The target was the toxin-antitoxin system HicB family antitoxin from Pyramidobacter.

Target sequence: MVKDIEYYMSLPYKIETEKLRPADGGGFRMFMPELGSFVVQGDGETLDDAWAMLKEVQKEIIGLWLARGQEVPEPDSIKRYSGKIALRISPDLHKKLVSQAKQNNTSLNHYISQALEAYTSVEWLVKCFNEQAPYSCSMQKYTTPNKKSPVMRQEISVEEKGPIQWQNVA

Starting minibinder: SDPVIDRYIDRAMRYVDRQEELARELARSSSSEERKALRREIRHAFRKAQGILLGILEILESDQ

Predicted structure:
């Protein structure tokens, strides 16, 4: 399969948006962090203008990289993940995890998986809370944190509103 | 010495030159609306040049 410019331009790269300060002329900045946040970026008075510049720059940079045989990163969303992780941990932590899994009548792998899911959900919720929730965040309205529970409910959008950055909608 | 890289450097330098022209216009401007528009154009030219030059840098770092 030949990966040419049209192939990469069709890929679903992540797009993030910033609202620019009025002192800087206002408008919006858009960028593709997977290709480089300051490498592939666009700006404009409107989101449509910023998008147009973003796509123009994306084509230009990928064209440059292809012409020089440079590897072009692909977006994370199309990467296949096996679910296998090579992890190295301290012997003390390993012993604790084995003991905890036995106490819960589960496999070590299952116990670790549950712990990672719980921690990931809590950390995201803390970020939303510390960043002046409740602005509109698609994951904010699911639970209040439970100080004892490692399990997070995956319910629900936020009831209160604030500006939503463009990349969260695209 | 690399014709592909040289071509893209030339593009980046045209945006740098444009940015400098706009900065001189901004220094002479007193209109609030004109200054706002000039700041947008300067920002646009800067980001065009920045992207190309960093894209080139990615190639040069990989060639090492």
């Amino acid at each position: 399969m030949v990966k040419d410019i049209e192939y990469y331009m069709s890929l679903p790269y992540k797009i993030e948006t910033e609202k620019l300060r009025p002192a800087d002329g206002g408008g919006f900045r858009m960028f593709m962090p997977e290709l480089g946040s300051f490498v592939v970026q666009g700006d404009g008075e409107t989101l449509d203008d910023a998008w147009a510049m973003l796509k123009e720059v994306q084509k230009e940079i990928i064209g440059l990289w292809l012409a020089r045989g440079q590897e072009v990163p692909e977006p994370d969303s199309i990467k296949r993940y096996s679910g296998k992780i090579a992890l190295r941990i301290s012997p003390d932590l390993h012993k604790k995890l084995v003991s905890q899994a036995k106490q819960n009548n589960t496999s070590l792998n299952h116990y670790i998986s549950q712990a990672l899911e719980a921690y990931t959900s809590v950390e995201w919720l803390v970020k939303c809370f510390n960043e002046q929730a409740p602005y509109s965040c698609s994951m904010q309205k699911y639970t209040t944190p439970n100080k004892k529970s490692p399990v997070m409910r995956q319910e629900i959008s936020v009831e209160e509103k604030g500006p939503i950055q463009w990349q969260n909608v695209a | 010495s690399d014709p592909v890289i040289d071509r893209y450097i030339d593009r980046a330098m045209r945006y740098v030159d444009r940015q400098e022209e706009l900065a001189r216009e901004l220094a002479r401007s007193s209109s609030s609306e004109e200054r706002k528009a000039l700041r947008r154009e300067i920002r646009h030219a800067f980001r065009k040049a920045q992207g190309i030059l960093l894209g080139i840098l990615e190639i040069l770092e990989s060639d090492q």

All structures and binding outcomes described here were computed predictions, not measurements.

## Mutant 1

The binder received Gln19Lys, Lys36Gln and Arg47Tyr, and predicted affinity increased. On its second helix, Arg47 had formed a salt bridge with target Asp43 but lay close to the like charge of target Arg29. Tyrosine kept the packing against target Arg29, Gln41 and Asp43, probably without that repulsion. Binder Gln36 gained a hydrogen bond to the backbone of target Pro22, while position 19 made no steady contact before or after. All three changes were carried forward, and this mutant became the incumbent.

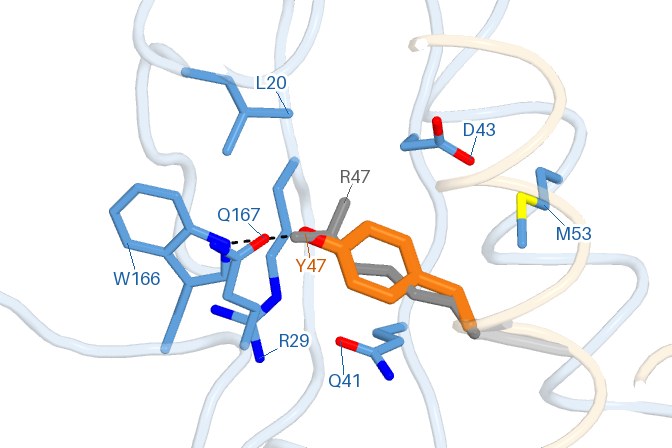
Arg47Tyr beside target Arg29, Gln41 and Asp43, with the old side chain gray, the new one orange and target residues blue. The close-ups each come from a single predicted structure, whose polar contacts are dashed; the text goes by what most predictions agree on, which may be fewer bonds.

## Mutant 2

Val4Ile, His44Ser and Glu58Ile increased predicted affinity over the incumbent. On the binder's first helix, position 4 moved its packing from target Arg68 to Ala67. Ser44 preserved the histidine's hydrogen bond to target Asp43 and its contact with Met53. Ile58 lay against target Trp65 as the glutamate had, perhaps offering the indole ring a more suitable nonpolar partner. The changes entered the new incumbent together, their separate contributions unknown.

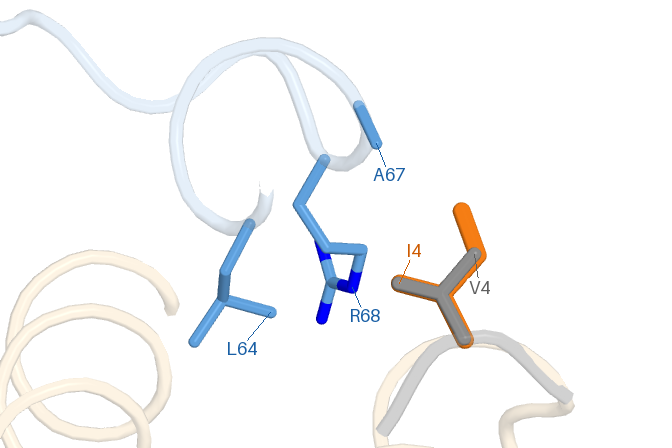
Val4Ile near target Leu64, Ala67 and Arg68.

## Mutant 3

With Arg43Tyr, Ser44Lys and Gln50His, predicted affinity decreased sharply. Binder Arg43 had paired with target Asp43 and donated hydrogen bonds to the loop backbone at Asp24 and Gly26; neutral tyrosine only grazed this site. Lys44 lost the hydrogen bond to target Asp43, and His50 the one to target Gln41. Much of a polar network thus disappeared at once, and mutant 2 remained the incumbent.

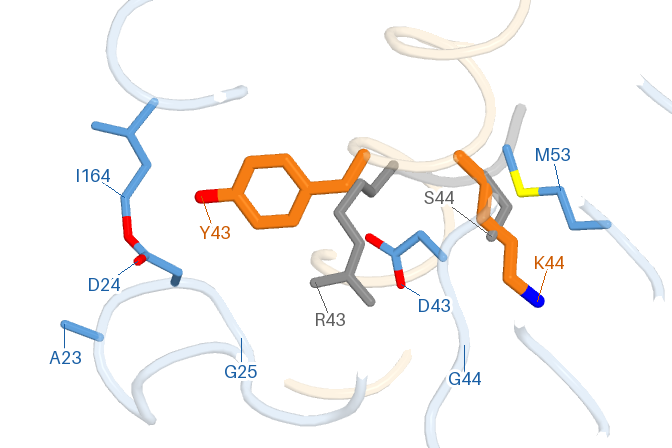
Arg43Tyr and Ser44Lys with target Asp24, Gly25, Asp43 and Met53.

## Mutant 4

Arg40His, Ser44Asn and Tyr47Gln brought a large decrease in predicted affinity. In the incumbent, Arg40 bonded to the backbone of target Gly25 and paired with Glu45, while Tyr47 covered target Arg29, Gln41, Asp43 and Met53. Lost reach, charge and aromatic surface may have mattered, but no reliable complex emerged to show the new contacts.

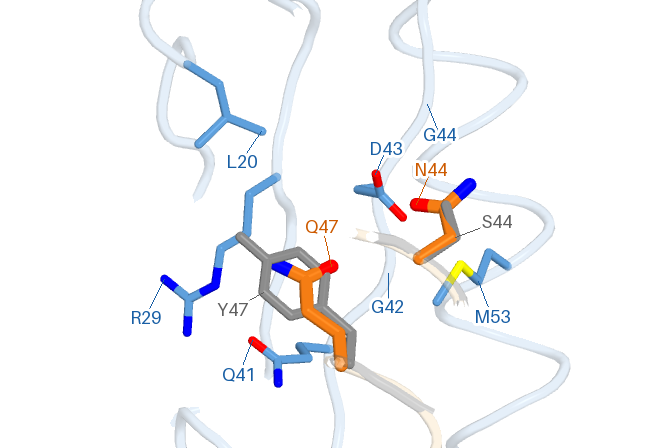
Tyr47Gln and Ser44Asn laid onto the incumbent's pose, near target Arg29, Gln41, Asp43 and Met53.

## Mutant 5

Combining Ile4Phe, Leu54Val and Ile59Gln decreased predicted affinity greatly. Binder Ile59 had nestled among target Leu64, Trp65, Arg68 and Gln70, whereas glutamine retained only Trp65 and Gln70. The shorter Val54 held target Val39 but lost Phe38. Since Phe4 still met target Ala67, thinner hydrophobic packing along the second helix seemed the likelier cause.

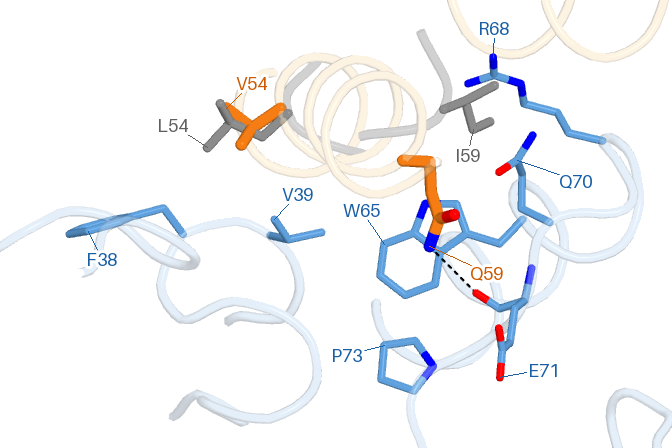
Ile59Gln and Leu54Val with target Phe38, Val39, Trp65, Arg68 and Gln70.

## Mutant 6

The changes were Lys48Gln, Ile52Tyr and Gly55Trp, and predicted affinity fell steeply. The binder could not be placed with confidence. Its Gly55 had come close enough to target Trp65 for a backbone hydrogen bond, so a bulky ring there probably had no room. The mutant also removed the charge that paired with target Glu56 and enlarged the residue resting on target Glu60.

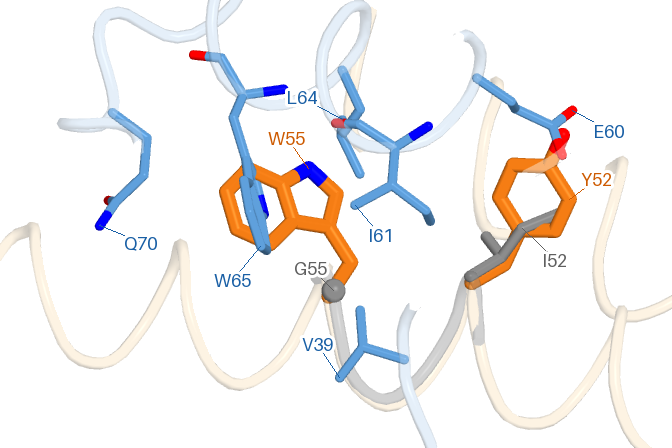
Gly55Trp and Ile52Tyr laid onto the incumbent's pose, near target Glu60, Ile61 and Trp65.

## Mutant 7

After Ile4Gln, Ser44Tyr and Leu54Trp, predicted affinity was far lower, and the modelled arrangement was uncertain. Binder Ser44 had fitted against target Asp43 and Met53, Leu54 against target Phe38 and Val39, and Ile4 against target Ala67. Large aromatic groups may have crowded the first two sites.

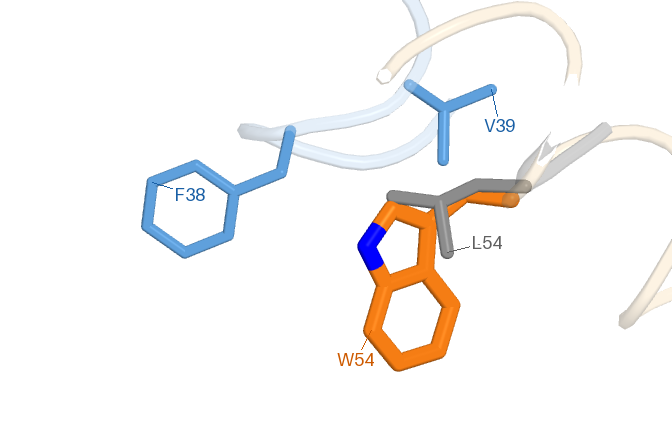
Leu54Trp beside target Phe38 and Val39.

## Mutant 8

Arg40Lys, Gly51Phe and Asp63Gln decreased predicted affinity severely, leaving no dependable pose. Binder Gly51 had only brushed target Phe38, Val39 and Ile61, yet having no side chain may have been what let the helix sit close. Neutral Gln63 also could not reproduce the salt bridge to target Arg68, and lysine offered fewer hydrogen-bonding options than Arg40.

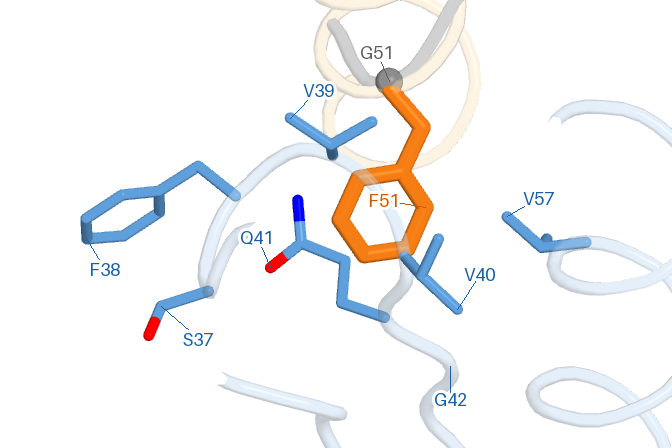
Gly51Phe laid onto the incumbent's pose, among target Phe38, Val39, Gln41 and Val57.

## Mutant 9

For Asp2Tyr, Arg43Ser and Ile59Gln, the decrease in predicted affinity was large. The changes removed the binder charges that had paired with target Arg68 and Asp43, and put a polar group where isoleucine had met target Leu64 and Trp65. With no trustworthy complex, the new contacts could not be assessed.

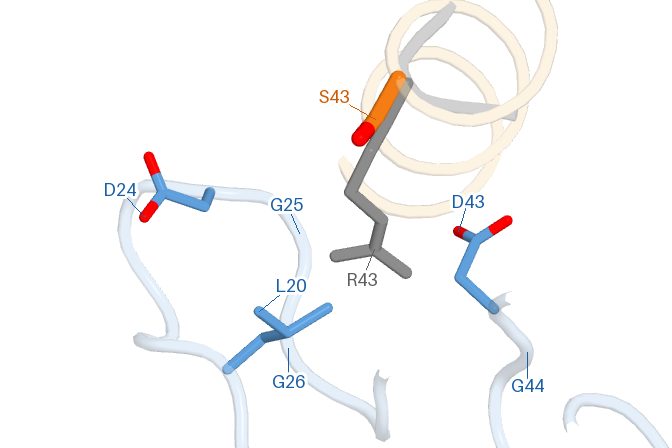
Arg43Ser laid onto the incumbent's pose, near target Leu20, Asp24, Gly26 and Asp43.

## Mutant 10

Asp2Gln, Gln36Leu and Ile58Leu lowered predicted affinity. Near the binder's amino terminus, Gln2 gave up the salt bridge to target Arg68. Leu36 still touched target Gly25, but its hydrocarbon side chain could not bond to the Pro22 backbone. Leu58 stayed against target Trp65, which pointed to the lost polar contacts as the more plausible explanation.

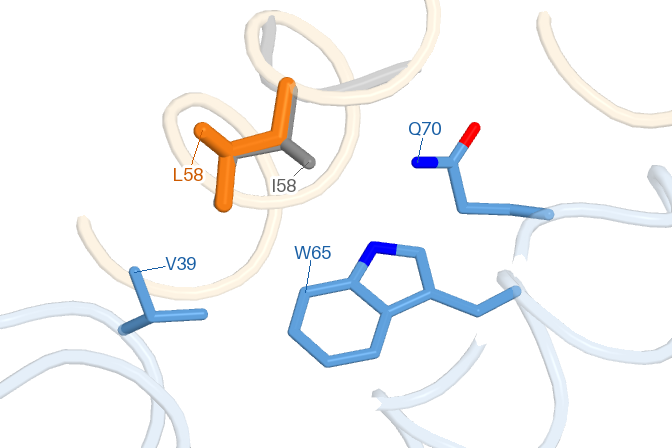
Ile58Leu with target Val39, Trp65 and Gln70.

## Mutant 11

Ser44Lys, Gln50Met and Ile59Pro produced a steep decrease in predicted affinity. Lys44 and Met50 made packing contacts but lacked the hydrogen bonds to target Asp43 and Gln41. Pro59 kept only a glancing contact with target Gln70 and, having no backbone NH, may have distorted the helix. Consistent with this, binder Ile58 left target Trp65, and binder Ser62 lost its bond to target Gln70.

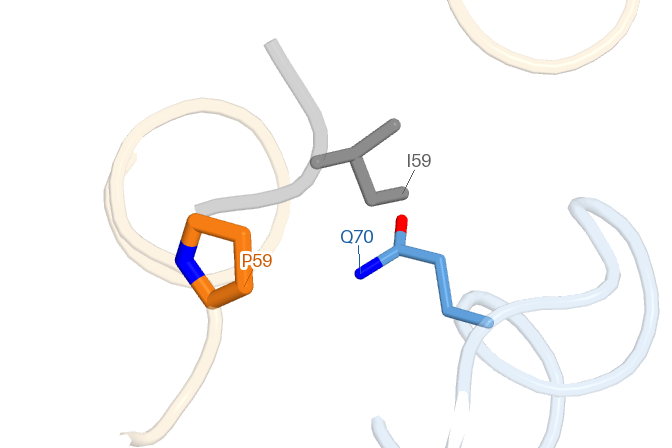
Ile59Pro near target Gln70, with the old binder laid onto the new pose.

## Mutant 12

With Ile5Glu, Gln36Ser and Arg43Phe, predicted affinity dropped far below the incumbent's. Phe43 rested on target Asp24 and Gly25 but could supply neither arginine's hydrogen bonds nor its salt bridge. Binder positions 36 and 40 also lost their bonds to the same target loop. Glu5 gained a salt bridge to target Arg68, apparently too little compensation.

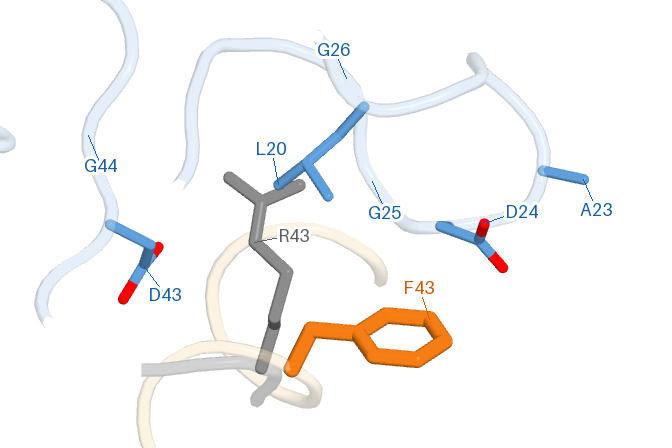
Arg43Phe with target Leu20, Asp24, Gly25, Gly26 and Asp43.

## Mutant 13

The mutant carrying Ile5Ser, Ser44Val and Asp63Glu showed decreased predicted affinity. Valine lay against target Asp43 and Met53 without a hydroxyl to offer the carboxylate, and binder Arg40 lost its salt bridge to target Glu45. These losses may have outweighed events at target Arg68, where Ser5 added a hydrogen bond and Glu63 preserved the ion pair.

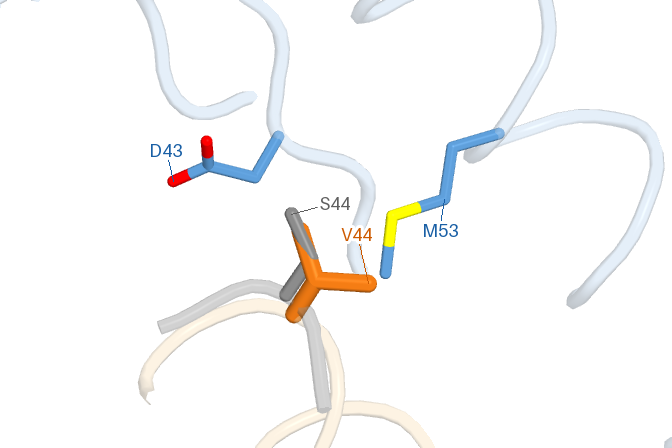
Ser44Val beside target Asp43 and Met53.

## Mutant 14

Tyr8Arg, Ser44Ala and Lys48Pro decreased predicted affinity greatly, and no convincing pose was found. Binder Tyr8 had leaned on target Leu64, and Ser44 had bonded to target Asp43. Proline at 48 removed the partner of target Glu56 and probably disturbed the middle of the main binding helix.

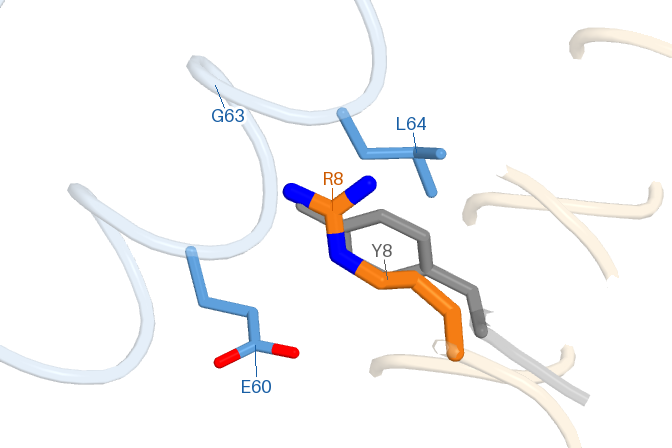
Tyr8Arg near target Glu60, Gly63 and Leu64.

## Mutant 15

Arg11Gln, Gln36Lys and Ile52Leu left predicted affinity essentially unchanged. Target Glu60 lost its salbridge partner, binder Arg11, but gained a hydrogen bond from binder Tyr15 and stayed in contact with position 52. Lys36 gave up the bond to target Pro22. The lost interactions therefore appeared dispensable or replaceable, and the incumbent was kept.

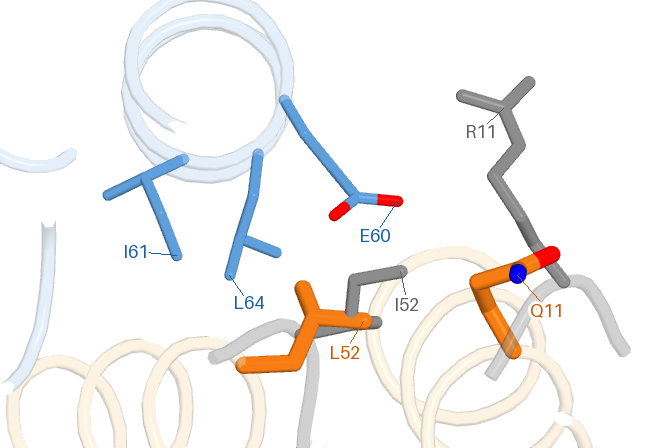
Ile52Leu and Arg11Gln with target Glu60, Ile61 and Leu64.

## Mutant 16

Following Arg43Asn, Tyr47Thr and Lys48Tyr, predicted affinity decreased sharply. The binder shifted on the target: Asn43 had no steady partner, Thr47 only skimmed target Phe38, and Tyr48 settled against that residue instead of target Met53 and Glu56. Shortening two side chains around target Asp43 plausibly removed what had held the helix in register.

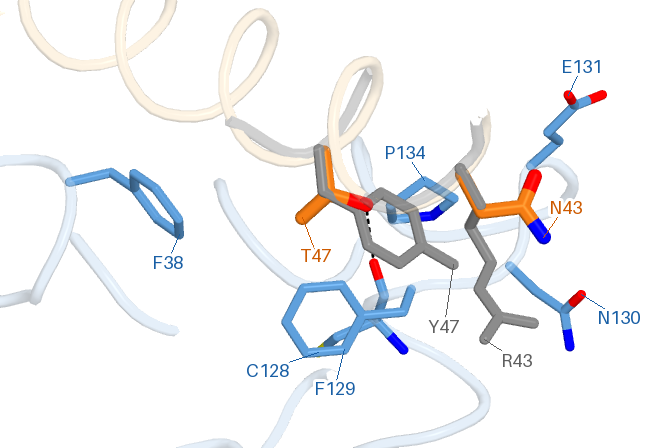
Arg43Asn and Tyr47Thr near target Phe38, Phe129 and Glu131, with the old binder laid onto the new pose.

## Mutant 17

Ile4Gln, Arg11Ala and Ile56Tyr gave a large decrease in predicted affinity. Position 4 moved from target Ala67 to Arg68, binder Arg14 took over the salt bridge to target Glu60, and Tyr56 lost isoleucine's faint contact with target Leu64. The pose shifted, and binder Gln36 released the target loop. These local exchanges did not readily explain the size of the loss.

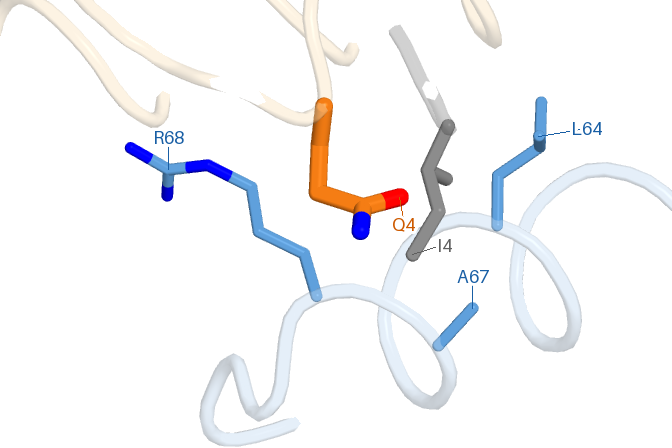
Ile4Gln near target Leu64, Ala67 and Arg68.

## Mutant 18

When Tyr47Asn, Lys48Tyr and Ser62Ala were introduced, predicted affinity decreased. Asn47 formed hydrogen bonds with target Gln41 and Asp43 but no longer covered Arg29 or Met53. Tyr48 traded the salt bridge to target Glu56 for broader packing, and Ala62 could not bond to target Gln70. The new contacts seemingly did not repay those surrendered.

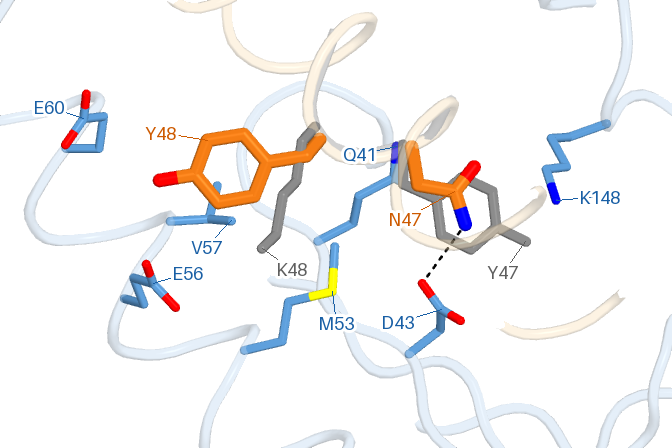
Tyr47Asn and Lys48Tyr with target Gln41, Asp43, Met53, Glu56 and Val57.

## Mutant 19

Ser44Asn, Leu54Met and Ile59Asp decreased predicted affinity steeply. Asp59 gained a salt bridge to target Arg68 and a hydrogen bond to Gln70 but left Leu64 and Trp65, while Met54 scarcely reached target Phe38 and Val39. As Asn44 kept serine's contacts, the loss probably reflected poorer hydrophobic packing, although binder Lys48 also lost its pairing with target Glu56.

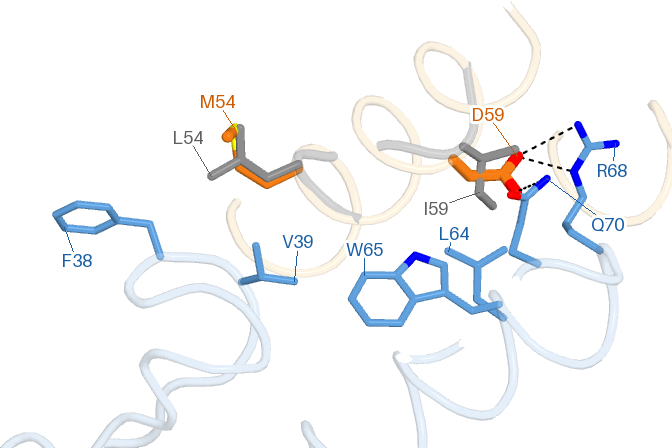
Ile59Asp and Leu54Met with target Phe38, Val39, Leu64, Trp65, Arg68 and Gln70.

## What the predictions favored

The best design overall was mutant 2, which carried Val4Ile, Gln19Lys, Lys36Gln, His44Ser, Arg47Tyr and Glu58Ile and had a confidently predicted interface.

Final sequence: SDPIIDRYIDRAMRYVDRKEELARELARSSSSEERQALRREIRSAFYKAQGILLGILIILESDQ

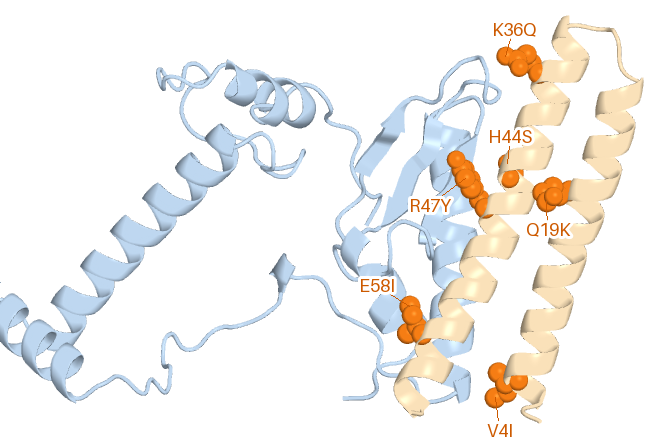
The final complex, with the target pale blue, the binder pale orange and side chains that differ from the start as orange spheres.

Because changes always came in groups, the preferences at single positions remained inferences. The binder's second helix carried most of the interface. Along its polar stretch, the predictions favored arginines at 40 and 43 for the target's loop backbone, Glu45 and Asp43, and a small hydrogen-bonding residue at 44. They also favored a neutral aromatic at 47 beside target Arg29, lysine at 48 opposite target Glu56, and glutamine at 50 for target Gln41.

Farther along, they favored aliphatic side chains: Leu54 for target Phe38 and Val39, Ile58 for target Trp65, and Ile59 for target Leu64 and Trp65. Acidic residues at binder positions 2 and 63 complemented target Arg68, while 11, 36 and 52 tolerated some variation. Predicted affinity was much lower in mutants that replaced Arg43, put a polar residue at 59, introduced proline into the second helix, or set bulky rings in place of Gly51 or Gly55.